# Antibody recognition of an archaeal ArsR/SmtB transcription factor

The target was an archaeal metalloregulator of the ArsR/SmtB transcription factor family.

Target sequence: MVLNLKTPEIEITNGEVTKIFKALASATRWKILKLLTKGNNLDVSRIAEHLKQTEANISAQIKILEKAGLVVCHYEPGEHGVRKVCEPACEKLIIKIL

Starting antibody Fv, with the heavy chain (HC) and light chain (LC) each numbered sequentially: VH: DVQLQESGPSLVKPSQTLSLTCSVTGDSDLVPILSWIRKFPGNRLEYMGYVSEAGIARYNPSLKSRISITRDTSKNQYYLDLNSVTTEDTATYYCANYNGEYWGQGTLVTVSA VL: DIVLTQSPATLSVTPGNSVSLSCRASQSVNTRLHWYQQKSHESPRLLIKAAVIRESGIPSRFSGSGSGTDFTLSINSVETEDFGMYFCQQFREFPLTFGGGTKLEIK

Modelled complex:
């Protein structure tokens, strides 16, 4: 799945920037983002497996990233019903200090 | 369990800015990304764009020079601003979560001289 | 943009009969397609997510099938409350797009 790859530069110039910095201020969340940029159709179970973390922890970290708008999650059919699959929302973040 | 509700004017004059509010009550964890969608007369639906809880927004290219979608960080309220409206912007406007599970009731906005 | 073409535009059916509604995408959307129902003066209601997954609370007479470019919403034994508009919506790429709709009406 591909979000439009040519447009996702996100410019942040207001007070919301601290929420985005907080979302990025985690080694685990950064590793999740890097993993998502390399892989396709990764769900919570696959991410947890790669990072050797619990599914509960990874799910919580993904929710933080999703609320920040750094990932977009959607549904796919899976072996056990419904899979929640996540992708990076952008390629670049541009932060202007004003 | 979450409820979304649109509010704003029902009549806007051409060239003005259409401004709408979406209020989110209940479990806001179900709406990490808030979308705006509109339905034109004749039943055509258009996805306008979205904004995350942290304020990252993405807009339909057809609207990108006219549209702003924002959130009040102190409230569970989201805003749509569409500037320079014409009669072609007459539609029912909805807010919904990104995955389309929860929708507001919709608000009809008529653009007329 | 991915164009979704729904057919037929209008489908007349006697309650108790079964129907199928078609949605065709201009390029593959894999399984990333939702089906919505919208009755007069109501907001859209999610019926089927990801082409085949019935949303919680949706009657079992509704089912979805397909992948890639061709999708079907099936309604077995149509009931009177099922009349209204049906839309498909892709979420494979941005901007998200909707089909033009199928009106299901009483014959």
């Amino acid at each position: 799945m591909v979000l439009n790859l040519k447009t996702p530069e996100i410019e942040i110039t207001n007070g919301e920037v601290t929420k985005i910095f907080k979302a990025l201020a985690s080694a685990t969340r950064w590793k999740i983002l890097k993993l998502l940029t390399k892989g396709n159709n990764l769900d919570v179970s696959r991410i947890a497996e790669h990072l050797k973390q619990t599914e509960a922890n990874i799910s919580a970290q993904i929710k933080i990233l999703e609320k920040a708008g750094l990932v977009v999650c959607h549904y796919e059919p899976g072996e056990h019903g419904v899979r929640k699959v996540c992708e990076p929302a952008c390629e670049k973040l541009i932060i202007k200090i004003l | 369990d979450v409820q979304l509700q649109e509010s704003g004017p029902s009549l806007v004059k051409p060239s003005q800015t259409l401004s709408l509010t979406c209020s989110v009550t209940g479990d806001s964890d179900l709406v990490p990304i808030l979308s705006w969608i509109r339905k034109f007369p004749g039943n055509r639906l258009e996805y306008m764009g979205y904004v995350s809880e942290a304020g990252i927004a993405r807009y339909n290219p057809s609207l990108k020079s006219r549209i702003s979608i924002t959130r009040d960080t102190s409230k569970n309220q989201y805003y749509l601003d569409l500037n320079s409206v014409t009669t072609e912007d007459t539609a029912t406007y909805y807010c919904a979560n990104y995955n389309g599970e929860y929708w507001g009731q919709g608000t009809l906005v008529t653009v007329s001289a | 943009d991915i164009v979704l073409t729904q057919s037929p535009a209008t489908l007349s059916v006697t309650p108790g009969n079964s129907v199928s509604l078609s949605c065709r995408a201009s390029q593959s959307v894999n399984t990333r397609l939702h089906w919505y129902q919208q009755k007069s003066h109501e907001s859209p209601r999610l019926l089927i997510k990801a082409a085949v997954i019935r949303e919680s609370g949706i009657p079992s007479r509704f089912s979805g099938s397909g992948s890639g470019t061709d999708f079907t919403l099936s309604i077995n034994s149509v009931e009177t409350e099922d009349f209204g508009m049906y839309f498909c919506q892709q979420f494979r790429e941005f901007p998200l797009t909707f089909g033009g709709g199928t009106k299901l009406e009483i014959k």

Nothing was measured in a laboratory, and every structure and outcome here is a computed prediction.

## Round 1: HC I56L

In the HC I56L variant, the predicted interaction with the target was strengthened. Like the isoleucine before it, the CDR-H2 leucine lay against target I10, I20 and G69, a nonpolar patch where a strand, a helix and a loop meet. Leucine branches farther from the backbone and may have fitted more comfortably, although the unchanged partners did not explain the gain. Elsewhere, LC I53 picked up target E76, while HC D29, T73 and N99 lost their packing against target K67, E16 and Y75, respectively. This variant became the baseline.

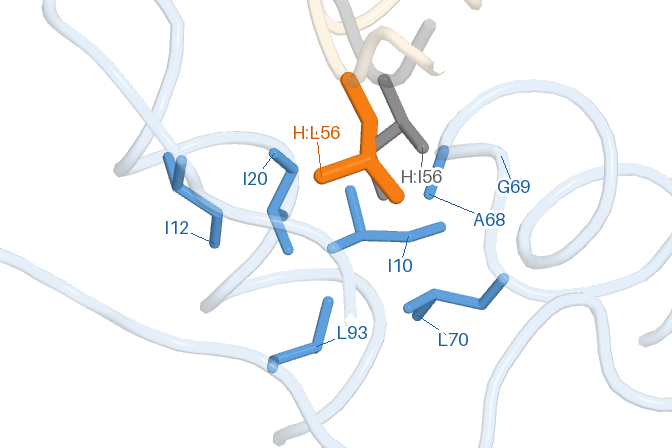
HC I56L near target I10, I20 and G69, with the old side chain in gray, the new one in orange and target residues in blue. Dashes in these pictures mark polar contacts in a single prediction; some don't hold up in repeat predictions, and the text doesn't count them.

## Round 2: HC Y50E/L56Y

When HC Y50E/L56Y was modeled, the complex was severely destabilized. In CDR-H2, HC Y50 had only grazed target A89, while HC L56 had occupied the nonpolar patch. The variant could not be placed reliably, leaving its contacts unknown. Either a new charge near the interface or a bulky phenol on the patch could have been responsible. The baseline was kept.

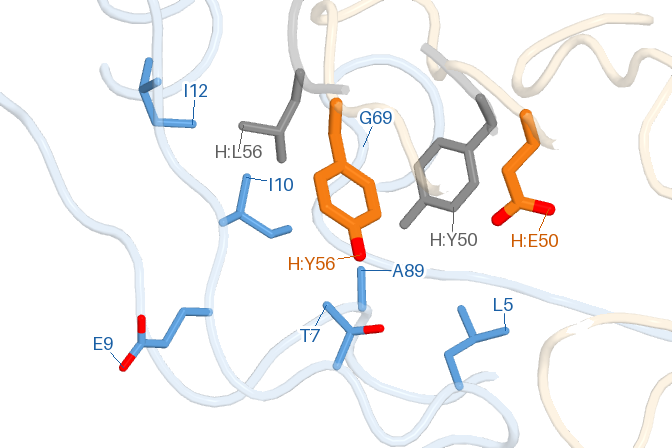
HC Y50E/L56Y with target I10, I12, G69 and A89.

## Round 3: LC I53L/F94S

LC I53L/F94S was flagged for a possible affinity gain in the predictions. In CDR-L2, leucine kept the isoleucine's contacts with target strand residues Y75, E76, P77 and V82. In CDR-L3, phenylalanine had brushed target L5, whereas serine found no consistent partner. A better-fitting leucine and the removal of a little-used ring were both plausible causes, but neither was tested alone. Both mutations joined HC I56L in the baseline.

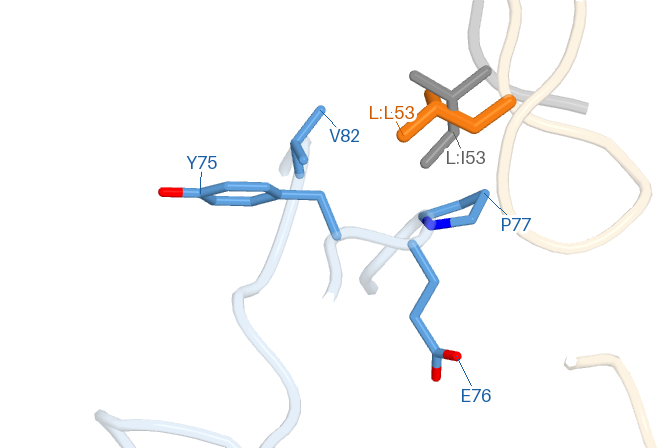
LC I53L beside target Y75, E76, P77 and V82.

## Round 4: HC P32G

Predicted binding with HC P32G worsened sharply. The CDR-H1 proline had rested against E66 and K67 on a target helix, and with glycine no dependable pose emerged. Proline offers a compact nonpolar ring and restrains the backbone, so glycine probably cost both packing surface and loop shape. The mutation was dropped.

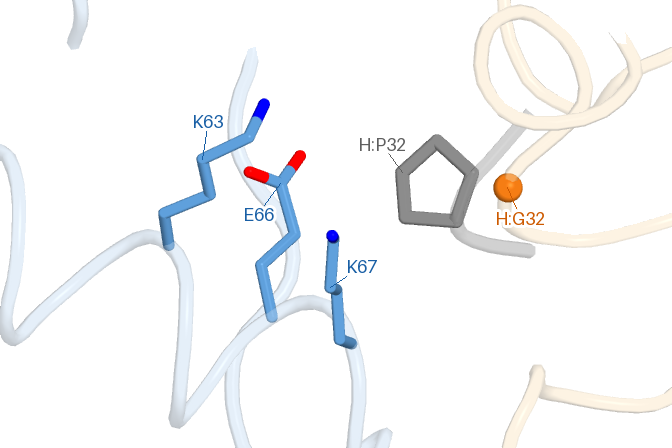
HC P32G beside target K63, E66 and K67.

## Round 5: HC P32R and LC A50R

In the variant combining HC P32R and LC A50R, the predicted interaction was greatly weakened. HC P32 had packed against target E66 and K67, and LC A50, in CDR-L2, against target E76. Although each arginine had a glutamate nearby as a potential partner, the complex took no convincing arrangement. Long, charged side chains may have crowded sites suited to small ones, but the two effects could not be separated. The baseline stood.

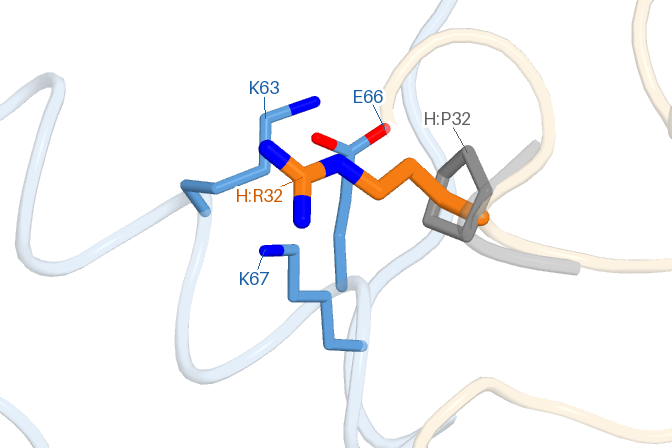
HC P32R, with the variant laid onto the baseline pose, near target K63, E66 and K67.

## Round 6: HC S52P and LC L53K

When HC S52P and LC L53K were modeled together, the complex was strongly destabilized. HC S52, in CDR-H2, had hydrogen-bonded to the backbone of target A68, and LC L53 had covered target Y75, E76, P77 and V82. The new contacts could not be read with confidence. Proline cannot donate that hydrogen bond, and lysine brings charge to a largely nonpolar contact, so either might have done the damage. Neither was retained.

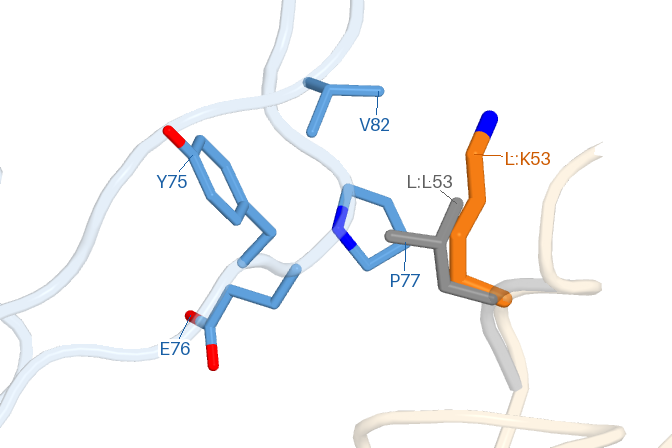
LC L53K, with the variant laid onto the baseline pose, near target Y75, E76, P77 and V82.

## Round 7: HC S52M

The predictions flagged HC S52M for a large possible affinity loss. Replacing this serine alone was enough to leave the antibody without a reliable pose. Methionine, like proline in round 6, lacks the hydroxyl needed for the bond to target A68. It may also have been too long for a spot where neighboring HC E53 and A54 had met target K67 backbone to backbone. Serine stayed in the baseline.

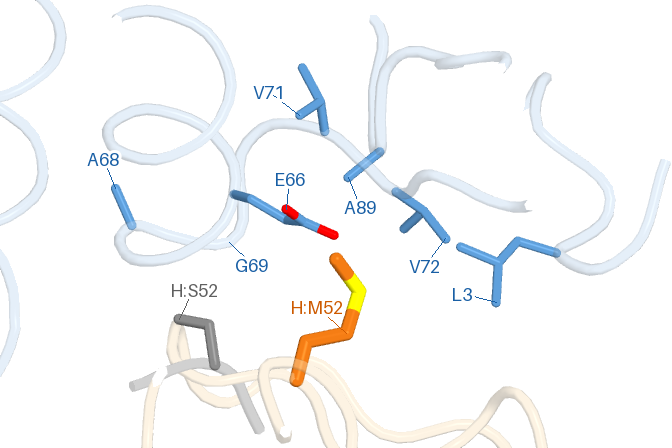
HC S52M among target E66, A68, G69 and V71.

## Round 8: HC A57L

Modeled binding with HC A57L worsened. The CDR-H2 alanine had made only glancing contact with target I10. Leucine instead packed against target T13, while LC L53 lost its contact with target P77. The larger side chain may have shifted the antibody slightly, gaining a contact at the expense of a more useful one. It was not carried forward.

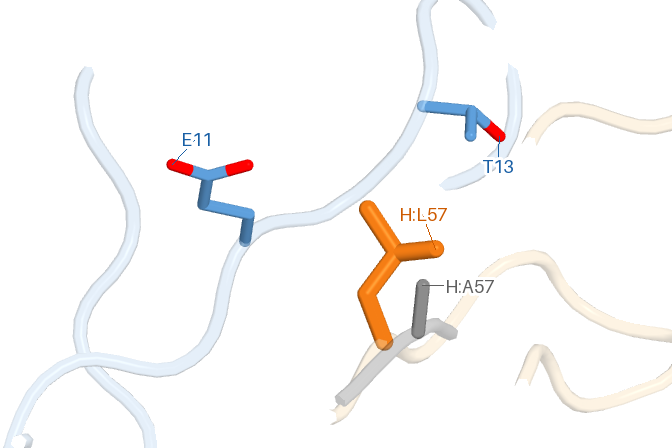
HC A57L near target E11 and T13.

## Round 9: LC L53F

In the LC L53F variant, the computed interaction was weakened. Phenylalanine kept the leucine's contacts with target E76 and P77 but gave up Y75 and V82, and neighboring LC V52 lost target P77. A flat, rigid ring apparently followed this surface less well than a branched aliphatic side chain. Leucine was kept.

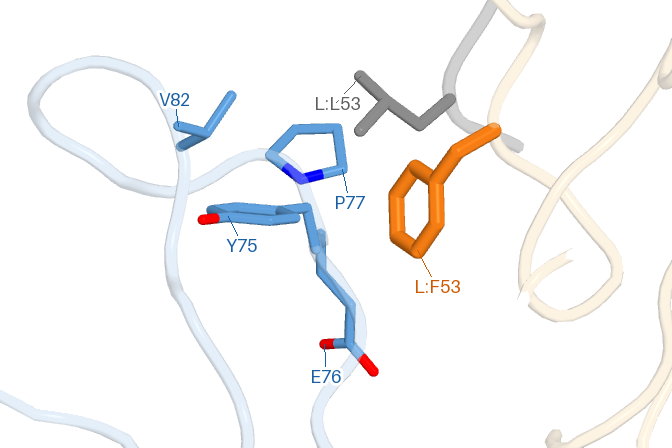
LC L53F beside target Y75, E76, P77 and V82.

## Round 10: HC P32G/L56I

When HC P32G/L56I was modeled, the complex was heavily destabilized. In the current baseline, HC P32 lay against target E66 and K67, and HC L56 reached target I12 and L93 as well as I10, I20 and G69. The variant had no trustworthy pose. Glycine was the likelier cause, since it had produced the same result alone, whereas isoleucine had been accommodated in the starting design. Both mutations were discarded.

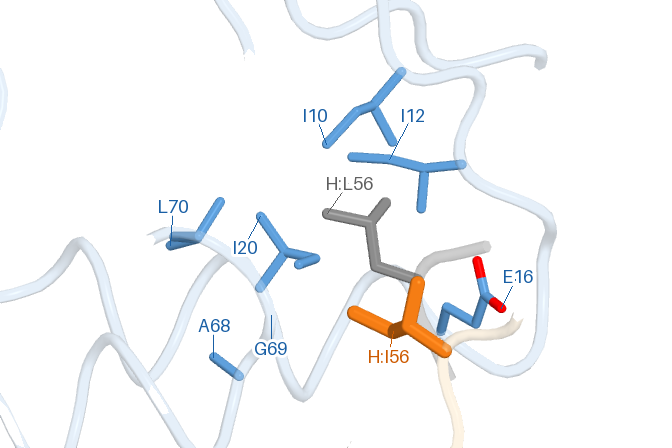
HC L56I with target I10, I12, I20 and G69.

## Round 11: HC L56Y/Y98H

HC L56Y/Y98H drew a flag for a major predicted affinity loss. HC L56 had filled the patch around target I10 and I20, and HC Y98, in CDR-H3, had packed against target V72. No clear binding arrangement remained. The result echoed round 2 and suggested that tyrosine was too bulky for the patch. However, L56Y was never tried alone, and the smaller, more polar histidine could also have been a poor partner for valine. The baseline was unchanged.

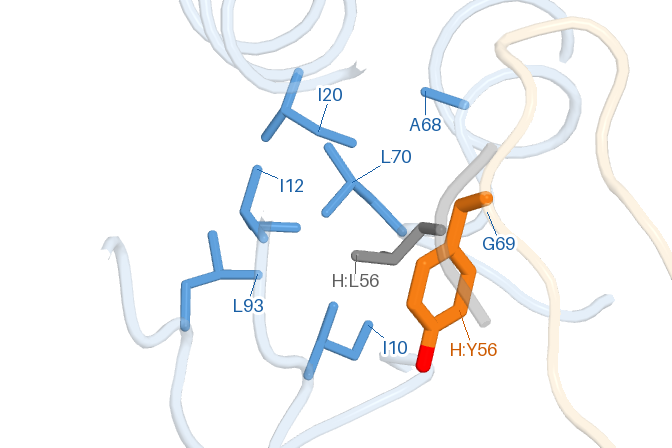
HC L56Y with target I10, I12, I20, G69 and L93.

## Round 12: LC L53W/E93D

Predicted binding with LC L53W/E93D declined. Tryptophan touched target E76 and P77 but missed the leucine's other partners, Y75 and V82, and LC V52 again lost target P77. In CDR-L3, glutamate had skimmed target N4, and aspartate skimmed N4 and K6. The resemblance to round 9 pointed to the aromatic ring, though a contribution from aspartate could not be excluded. Neither mutation was adopted.

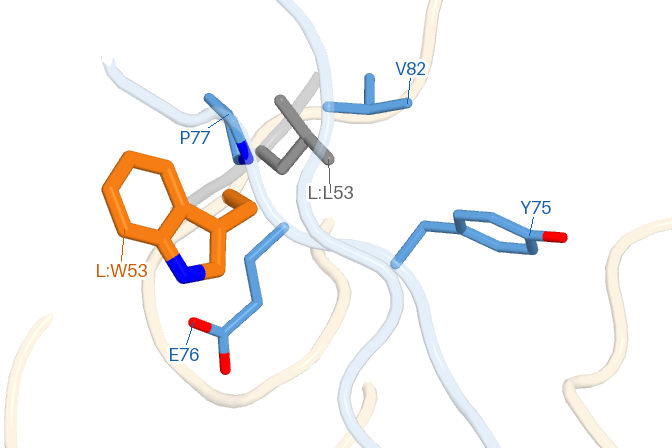
LC L53W beside target Y75, E76, P77 and V82.

## Round 13: LC K49A/R92P

In the LC K49A/R92P variant, the predicted interaction was essentially preserved. The framework lysine had lightly touched target Y75, and alanine made no lasting contact. The CDR-L3 arginine had grazed target L3 and N4, whereas proline packed against target E87, and LC E93 gained target L5. Both original side chains seemed peripheral, although opposing effects might have canceled. With no clear gain, the baseline remained.

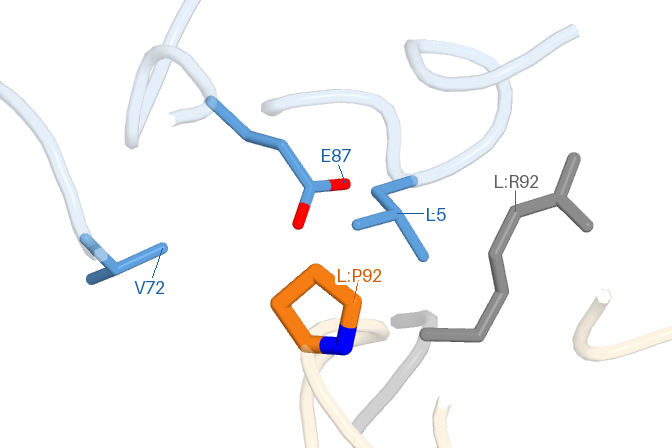
LC R92P, with the baseline antibody laid onto the new pose, near target L5, V72 and E87.

## Round 14: LC R92L

When LC R92L was modeled, the stability of the complex was largely unaffected. Leucine packed against target N4, which arginine had only brushed, and HC R58 gained a hydrogen bond to the backbone of target T7. These additions brought no evident benefit. Together with round 13, this suggested a tolerant position that did not need its charge. The mutation was not taken up.

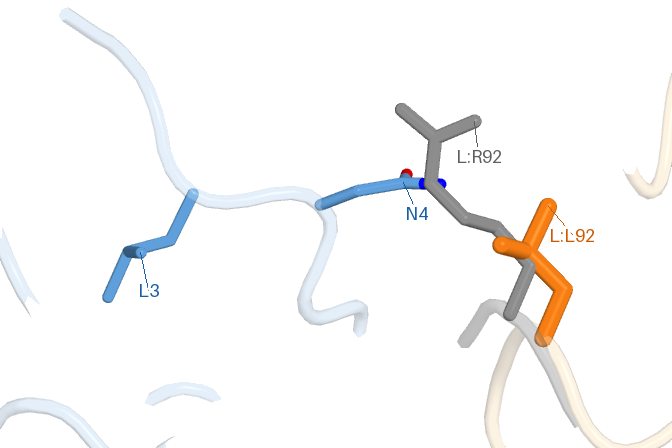
LC R92L near target L3 and N4.

## Round 15: HC P32K/G55Y

HC P32K/G55Y was flagged for a steep drop in predicted affinity. HC P32 had packed against target E66 and K67, while HC G55, in CDR-H2, had scarcely reached target E16. The variant could not be positioned with confidence. Lysine removed the proline's restraint and put a positive charge near target K67, while tyrosine may have distorted a turn that relied on glycine. Their shares were unresolved, and the baseline was kept.

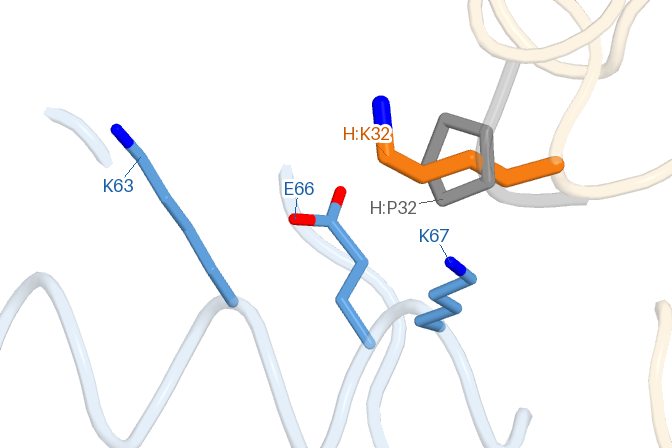
HC P32K beside target K63, E66 and K67.

## The final design and the target's preferences

The best design was the one from round 3, carrying HC I56L and LC I53L/F94S. Its predicted binding was far better than that of the starting antibody, and its interface was modeled with moderate confidence.

Final sequence: VH: DVQLQESGPSLVKPSQTLSLTCSVTGDSDLVPILSWIRKFPGNRLEYMGYVSEAGLARYNPSLKSRISITRDTSKNQYYLDLNSVTTEDTATYYCANYNGEYWGQGTLVTVSA VL: DIVLTQSPATLSVTPGNSVSLSCRASQSVNTRLHWYQQKSHESPRLLIKAAVLRESGIPSRFSGSGSGTDFTLSINSVETEDFGMYFCQQFRESPLTFGGGTKLEIK

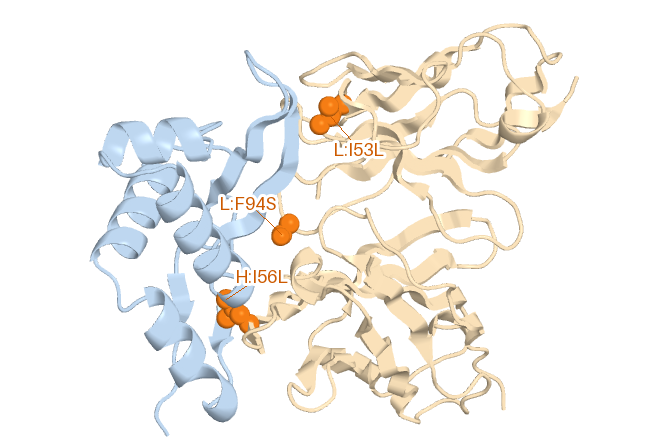
The whole final complex, with the target in pale blue, the antibody in pale orange and side chains that differ from the start as orange spheres.

The predictions favored branched aliphatic side chains at two sites. Leucine at HC 56 suited the patch formed by target I10, I12, I20, G69 and L93. Leucine at LC 53 spanned target Y75, E76, P77 and V82, although its advantage over isoleucine was never separated from LC F94S.

At the target helix, they favored compact residues: proline at HC 32 against E66 and K67, and serine at HC 52 bonded to the backbone of A68. Around these, HC E53 and A54 made backbone hydrogen bonds to target K67, and HC D29 formed a salt bridge with it. Further contacts, not probed individually, joined HC Y98 to target V72, HC N99 to the backbone of target C73, LC F91 to target H74, and LC R32 to target E87. LC 92 appeared to tolerate varied chemistry.

The predictions argued against replacing HC P32 or S52, enlarging HC A57 to leucine, or placing an aromatic ring at LC 53. Tyrosine at HC 56 and new charges at the packing sites also fared poorly, though only in combination with other mutations. Overall, the modeled target favored close-fitting aliphatic packing and intact backbone hydrogen bonds over added bulk.